# Shaping a nanobody to the helices and loops of NosL

A tyrosine, set among leucines on a helix, is the landmark of this site on NosL, a nitrous oxide reductase accessory protein from Azovibrio restrictus. Nearby lie another hydrophobic helix and a loop offering backbone hydrogen-bond partners. The binder is a 125-residue nanobody. Nothing here has been made or tested, and all structures and binding effects are predictions.

Target sequence: MQRRLILKTGLAGLALAGSGGLGAATQDCGSSLREDPNPLEGELEKYPRCAHCGMDRRKFHYSRALVRYQGNLVEGTCSIHCLAVSLVKNLGKEAQALHIADYGSPAEPRPLAEATRASFIVGGEFPRVMSKRPKTAFADPELARQAQADKGGELVSYDQALLAAYTDLAEAPKTRRERRREQQPGS

Starting nanobody: QVQLQESGGGLVQAGGSLRLSCAASGGISSIFLMGWFRQAPGKEREFVAASFWRGDVTYYADSVRGRFTISRDNAKNTVYLEMNSLKPEDTAVYYCAARVFVRTGSGYSRLRTFWGQGTQVTVSS

Predicted starting complex, target first:
């Protein structure tokens, strides 16, 4: 009985698990985008790491983002910082759905909300993820106002938060180049 | 609606240089990112370079890094692609693209990409 179960389970199970091994090998060889028509189902199991910096999206569940491009091409990020990077790299594709963790939710992991409808706080005493000034999303605008009163920062729309992410991304290399130029004039 | 007009394409010998221009008009206050894509015969359109409308951050495809330089003139609403050390494999139609914030009928912002008509670059051996 055990020998028959081992052989049947081993052959069928290993064949299916072997396909999983082949799947993992193919995923390592190319684009981080994955075709997924139902990206919110089992989202953290399917997208456990940030596509751009490799940070653990389960650990950073409270700041994570998920983007679906045309053709149901999906990737997950640790924060709006890496979402901004994704949008640059995929400029040729229309972004059709943008999701961001609802920081105001008490749930763990925090649920994803529609990013374009969320309220954001830029700055304040919130966790920093990939950026020196946090950009924290709230599905409920009243919770955003309460959080701003408690921890500071500027209450902004999604498009203002994304512009802030691009501004922070754009300024970091300029600051380092500026310092080098000032230290070595006229080389 | 944003309209994009490319210019500066043409025929050049391998090792030569070209400068592409892309002028934007209409709805330009919402542009935050501009870039270049190219499409060779029988291939899909591929990313070449992108620049933020504000700041100095640029992105390049690995195949063009060190040979191509993207730049912009915000006063003229124009992005440039300086192409040096051109190779026959750089032969393609080059498309300008702009990523903009567009408000929907519900008032929410959406990211849209607008495309130019393309300009032919041909690099002879």
């Amino acid at each position: 009985m055990q020998r028959r179960l081992i052989l049947k389970t081993g052959l069928a199970g290993l064949a299916l698990a072997g396909s999983g091994g082949l799947g993992a090998a193919t995923q390592d060889c190319g684009s981080s985008l994955r075709e997924d028509p139902n990206p919110l189902e089992g989202e953290l199991e399917k997208y456990p790491r940030c596509a751009h910096c490799g940070m653990d999206r389960r650990k950073f569940h409270y700041s994570r983002a998920l983007v679906r491009y045309q053709g149901n091409l999906v990737e997950g990020t640790c924060s709006i910082h890496c979402l901004a990077v994704s949008l640059v790299k995929n400029l040729g594709k229309e972004a059709q759905a943008l999701h961001i963790a609802d920081y105001g939710s008490p749930a763990e992991p925090r649920p994803l909300a529609e990013a374009t409808r969320a309220s954001f706080i830029v700055g304040g005493e919130f966790p920093r993820v990939m950026s020196k000034r946090p950009k924290t999303a709230f599905a409920d605008p009243e919770l955003a106002r309460q959080a701003q009163a408690d921890k500071g920062g500027e209450l902004v729309s999604y498009d203002q938060a994304l512009l802030a992410a691009y501004t922070d991304l754009a300024e970091a290399p300029k600051t380092r180049r500026e310092r080098r130029r000032e230290q070595q004039p006229g080389s | 609606q944003v309209q994009l007009q490319e210019s500066g394409g043409g025929l050049v010998q391998a090792g030569g240089s070209l400068r592409l221009s892309c002028a934007a008009s209409g709805g330009i206050s919402s542009i935050f990112l501009m870039g270049w894509f190219r499409q060779a015969p029988g291939k899909e359109r591929e990313f070449v370079a992108a620049s933020f409308w504000r700041g100095d951050v640029t992105y390049y495809a690995d195949s063009v890094r060190g040979r191509f330089t993207i730049s912009r003139d915000n006063a003229k609403n124009t992005v440039y692609l300086e192409m040096n050390s051109l190779k026959p494999e750089d032969t393609a139609v080059y498309y300008c693209a702009a990523r903009v914030f567009v408000r929907t009928g519900s008032g929410y912002s959406r990211l849209r990409t607008f495309w130019g008509q393309g300009t032919q670059v041909t690099v002879s051996s």

Numbering runs sequentially along each chain, without an antibody scheme. Each design is built from, and compared with, the best so far, called the reference.

## CDR2 and CDR3 along the helices

The L111Y variant is predicted to leave the nanobody less able to bind. In the reference, Leu111 of CDR3 rests against the target's Leu87 and Leu162. The variant has no reliable pose, so a poor fit for the larger, polar-tipped ring is only an inference.

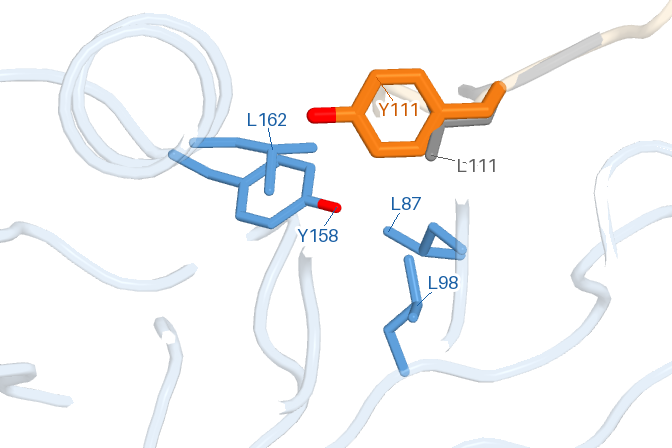
L111Y overlaid on the reference pose near Leu87, Leu98, Tyr158 and Leu162, with the old side chain gray, the new one orange and target residues blue. Here and below, any dashes link polar atoms that lie close in one sampled model; the text counts only contacts that most of the models share.

Here is what Y59R does in the model: it lowers affinity. Tyr59 of CDR2 lies against the target's Val88, and with arginine the complex cannot be placed with confidence. A charge plausibly suits this nonpolar spot poorly.

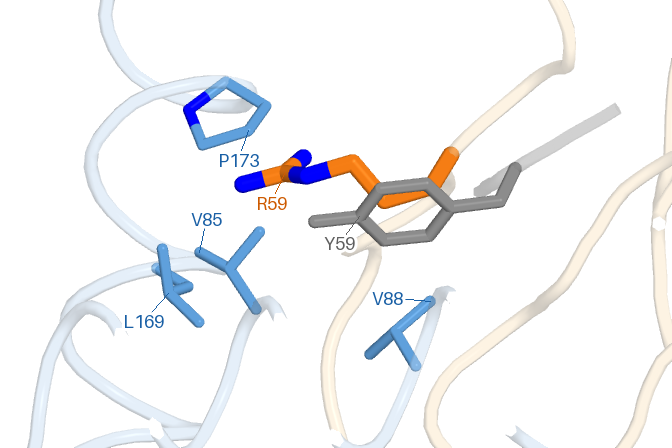
Y59R beside the target's Val85, Val88, Leu169 and Pro173.

In the presence of R103Y, predicted binding appears about the same. Arg103 of CDR3 forms a salt bridge with the target's Asp159, whereas tyrosine finds no lasting partner. The pose shifts and the binder's Asp62 pairs with the target's Arg181, which may compensate.

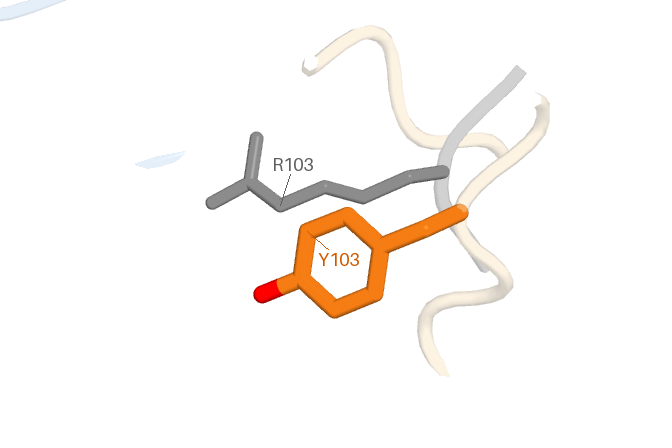
R103Y with the reference overlaid on the new pose and no target residue near enough to draw.

Introduce Y59F with L111V and what you get is no real shift in computed binding. Phe59 keeps the target's Val88 and adds Leu169, while the shorter Val111 leaves Leu87 and only grazes Leu162. A gain and a loss may cancel.

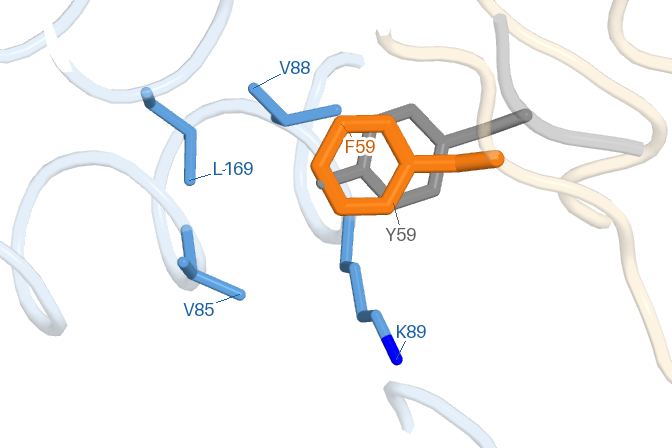
Y59F among the target's Val85, Val88, Lys89 and Leu169.

Together, D56L, S109T and L111M may leave the binder about as potent as the reference, according to the prediction. Leu56 of CDR2 leans on the target's Lys174, which aspartate only brushed. Thr109 of CDR3 lacks serine's hydrogen bond to Asp159, and Met111 trades Leu87 for Tyr166 while keeping Leu162. None of these designs replaces the starting reference.

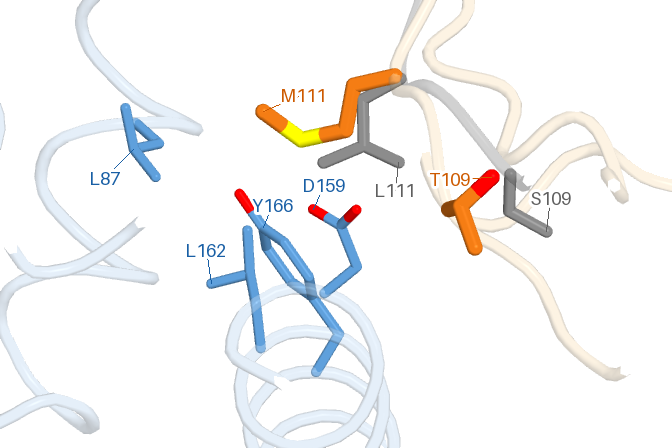
L111M and S109T near the target's Leu87, Asp159, Leu162 and Tyr166, with the reference overlaid on the new pose.

## Aromatic positions in the binding loops

Predicted affinity following Y108H turns out essentially unchanged. Tyr108 of CDR3 lies against the target's Arg117. Histidine preserves that contact and adds a hydrogen bond, to no evident benefit.

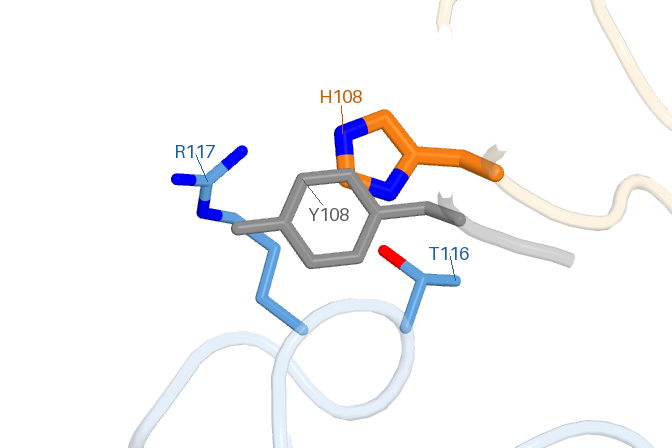
Y108H beside the target's Thr116 and Arg117.

The F32A and F52W variant is expected to be less able to bind. Phe32 of CDR1 and Phe52 of CDR2 both meet the target's Tyr166, and Phe52 also covers Val88, Leu169 and Ala170. No dependable pose emerges. Alanine could leave a gap or tryptophan could crowd the surface, but the pair cannot be separated.

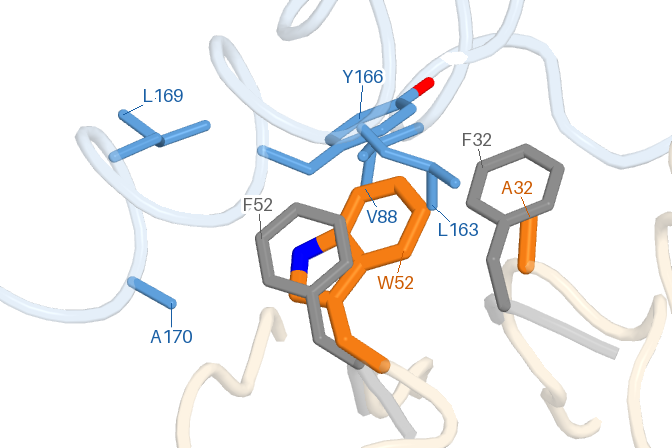
F52W and F32A overlaid on the reference pose near the target's Val88, Leu163, Tyr166, Leu169 and Ala170.

What Y108R does is keep modelled affinity roughly unchanged. The new arginine gives up tyrosine's contact with the target's Arg117. In the shifted pose, the binder's Arg99 also loses hydrogen bonds to the backbone of Leu87, Leu91 and Lys93. The contacts do not explain why this costs so little.

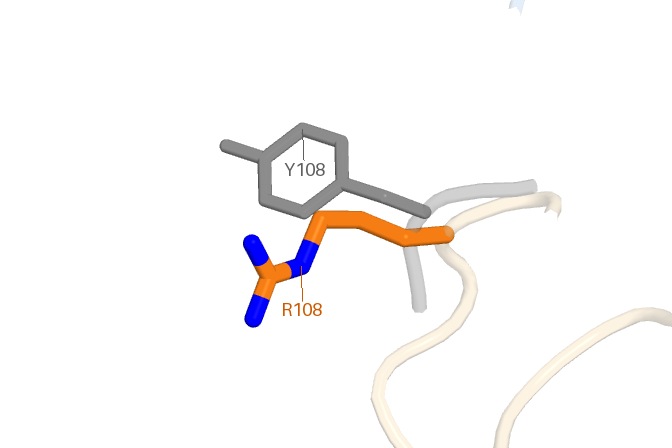
Y108R with the reference overlaid on the new pose and no target residue within drawing range.

With Y108N, computed binding appears unaffected. Asparagine makes no persistent target contact, which suggests that tyrosine's packing on Arg117 contributes little.

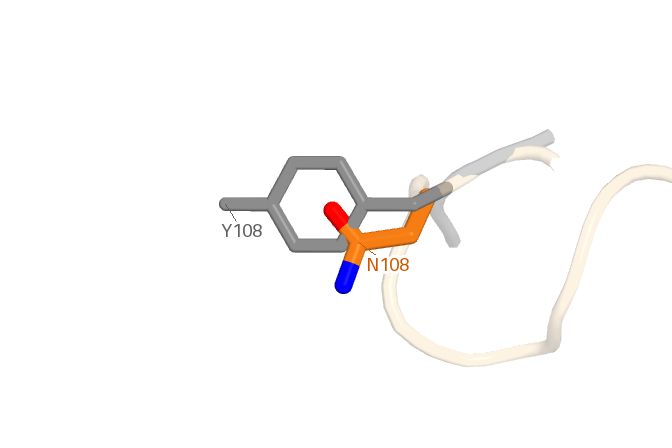
Y108N with the reference overlaid on the new pose and no target residue close by.

Combine G35N, Y59R and Y108F and the result is a predicted decline in binding. In the reference, Gly35 of CDR1 skims the target's Leu91, Tyr59 meets Val88 and Tyr108 meets Arg117. The variant yields no trustworthy pose. Y59R is unfavorable alone and could account for this, leaving the other substitutions unjudged. The starting design remains the reference.

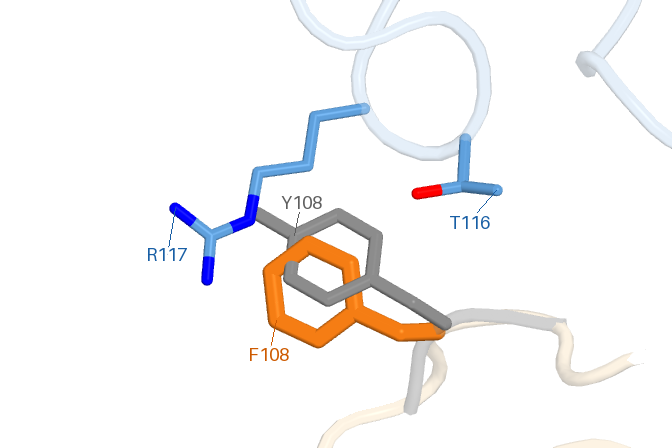
Y108F overlaid on the reference pose beside the target's Thr116 and Arg117.

## CDR1 and the surface around Tyr166

F32L with F52L may render the binder more potent, as modelled. Both leucines keep the contact that the phenylalanines make with the target's Tyr166, although position 52 lets go of Val88, Leu169 and Ala170. The binder's Arg103 also loses its salt bridge to Asp159. These contacts do not explain the gain, though medium-sized aliphatic groups may fit around the tyrosine more easily than rings. The pair is carried forward in the new reference.

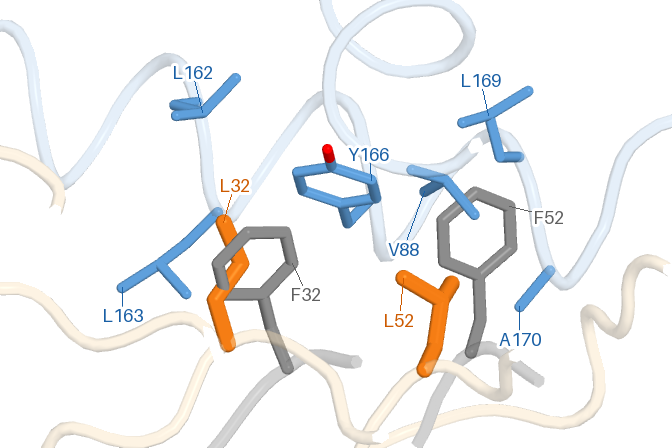
F52L and F32L near the target's Val88, Leu162, Leu163, Tyr166, Leu169 and Ala170.

Predicted affinity following L33V turns out much higher. Leu33 of CDR1 touches the target's Val88, Leu91 and Tyr166, while valine retains only Leu91. The pose shifts, however, bringing the binder's Ser30 onto Leu163 and its Leu52 onto Val88 and Leu169. Shortening this side chain probably lets its neighbors settle against the helices. This design becomes the reference.

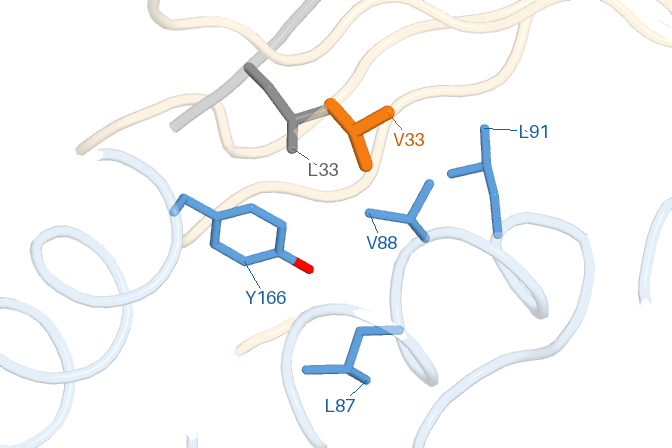
L33V among the target's Leu87, Val88, Leu91 and Tyr166.

## CDR3 between Asp159 and the Leu91 loop

On this background, L111Y is predicted to leave the nanobody far less able to bind. Leu111 now sits against the target's Leu87 and Leu98, whereas tyrosine lies on Asp159 and Leu162 instead. The binder's Ser30 and Leu32 both lose Leu163, and Leu32 loses Leu162 too. The ring seems too bulky for leucine's niche and may push CDR1 away from the helix.

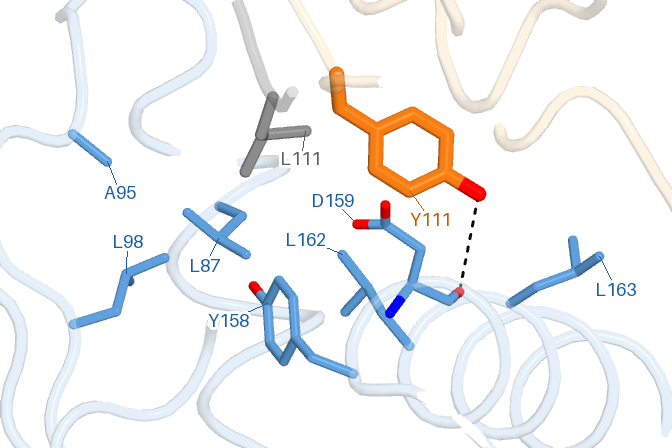
L111Y near the target's Leu87, Leu98, Tyr158, Asp159 and Leu162.

As for V100S, it keeps computed affinity about the same. Neither valine nor serine at this CDR3 position holds a target contact, and the shifted pose merely exchanges some packing elsewhere. The reference stands.

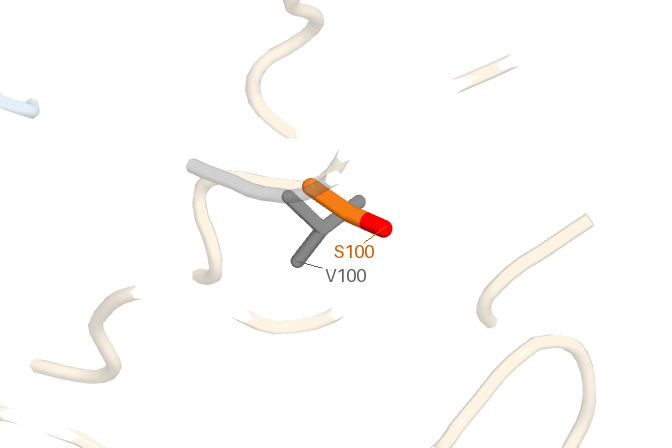
V100S, with no target residue close enough to show.

In the presence of R99L and F101I, predicted binding appears greatly diminished. Arg99 of CDR3 hydrogen-bonds to the target backbone at Leu87, Asn90 and Lys93 while lying against Leu87 and Leu91. Leucine keeps the packing but cannot supply those bonds. Phe101 spans the target's Tyr158, Asp159 and Leu162, whereas isoleucine reaches only Asp159. Either loss could matter, and both substitutions are dropped.

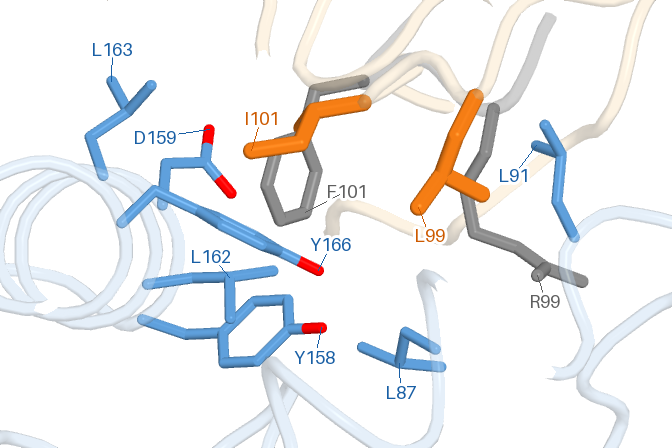
R99L and F101I near the target's Leu87, Leu91, Tyr158, Asp159 and Leu162.

Introduce M34V, S106G and T113R and what you get is an improvement in predicted binding. Position 34 of CDR1 only grazes the target's Leu91 before and after, and position 106 of CDR3 stays out of steady contact. Arg113, also in CDR3, keeps threonine's backbone hydrogen bond to the target's Glu94. It adds hydrogen bonds to Gln70 and the backbone of Leu91 and Gly92, and packs along Leu91 and Lys93. Its length and polar tip make it a plausible contributor, but no design isolates it. All three substitutions are kept.

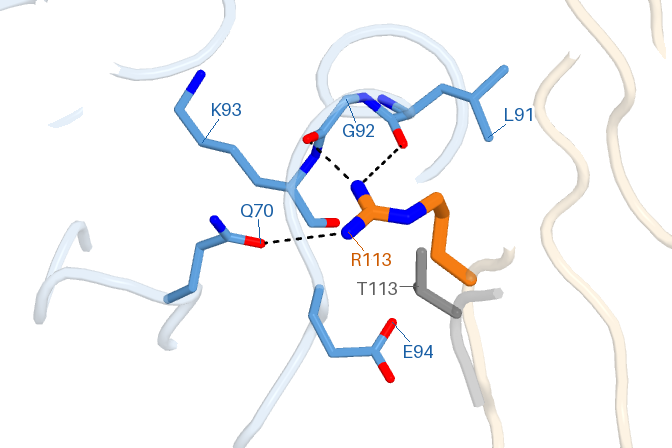
T113R beside the target's Gln70, Leu91, Gly92, Lys93 and Glu94.

## What NosL wants from a binder

The best design carries F32L, L33V, M34V, F52L, S106G and T113R. It has a confidently modelled interface and is predicted to bind far better than the start.

Final nanobody: QVQLQESGGGLVQAGGSLRLSCAASGGISSILVVGWFRQAPGKEREFVAASLWRGDVTYYADSVRGRFTISRDNAKNTVYLEMNSLKPEDTAVYYCAARVFVRTGGGYSRLRRFWGQGTQVTVSS

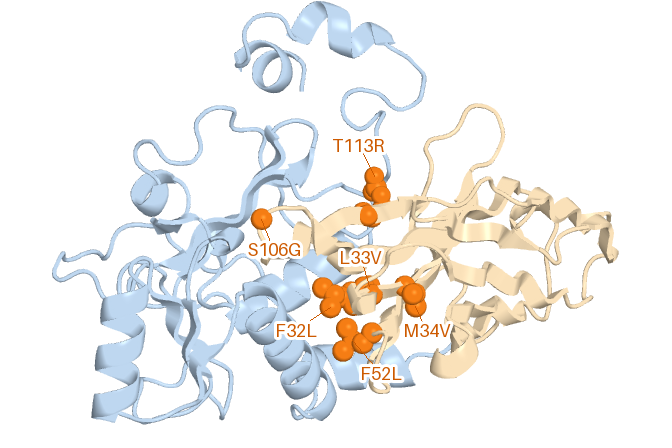
The final complex, with the target pale blue, the binder pale orange and side chains that differ from the start as orange spheres.

Against the target's Val88, Leu91 and Tyr166, the predictions favor compact hydrophobic side chains: leucines together at binder positions 32 and 52, and valine at 33. They also favor retaining an uncharged ring at 59, an aliphatic residue at 111, and Phe101 against Tyr158 and Leu162.

Around the target's Leu91 loop, the favored design uses arginines at 99 and 113, whose stems pack while their tips hydrogen-bond to the backbone. Its Arg112 pairs with the target's Glu94, and framework residues 37, 44, 45, 47 and 115 meet the target's loop from Gly20 to Cys29, though none of these is varied here. Binder positions 100, 103 and 108 appear tolerant.

The predictions argue against tyrosine at 111, arginine at 59, alanine at 32 paired with tryptophan at 52, and replacing Arg99 and Phe101 together with aliphatic residues. On the hydrophobic face, they favor side chains small enough to let their neighbors pack.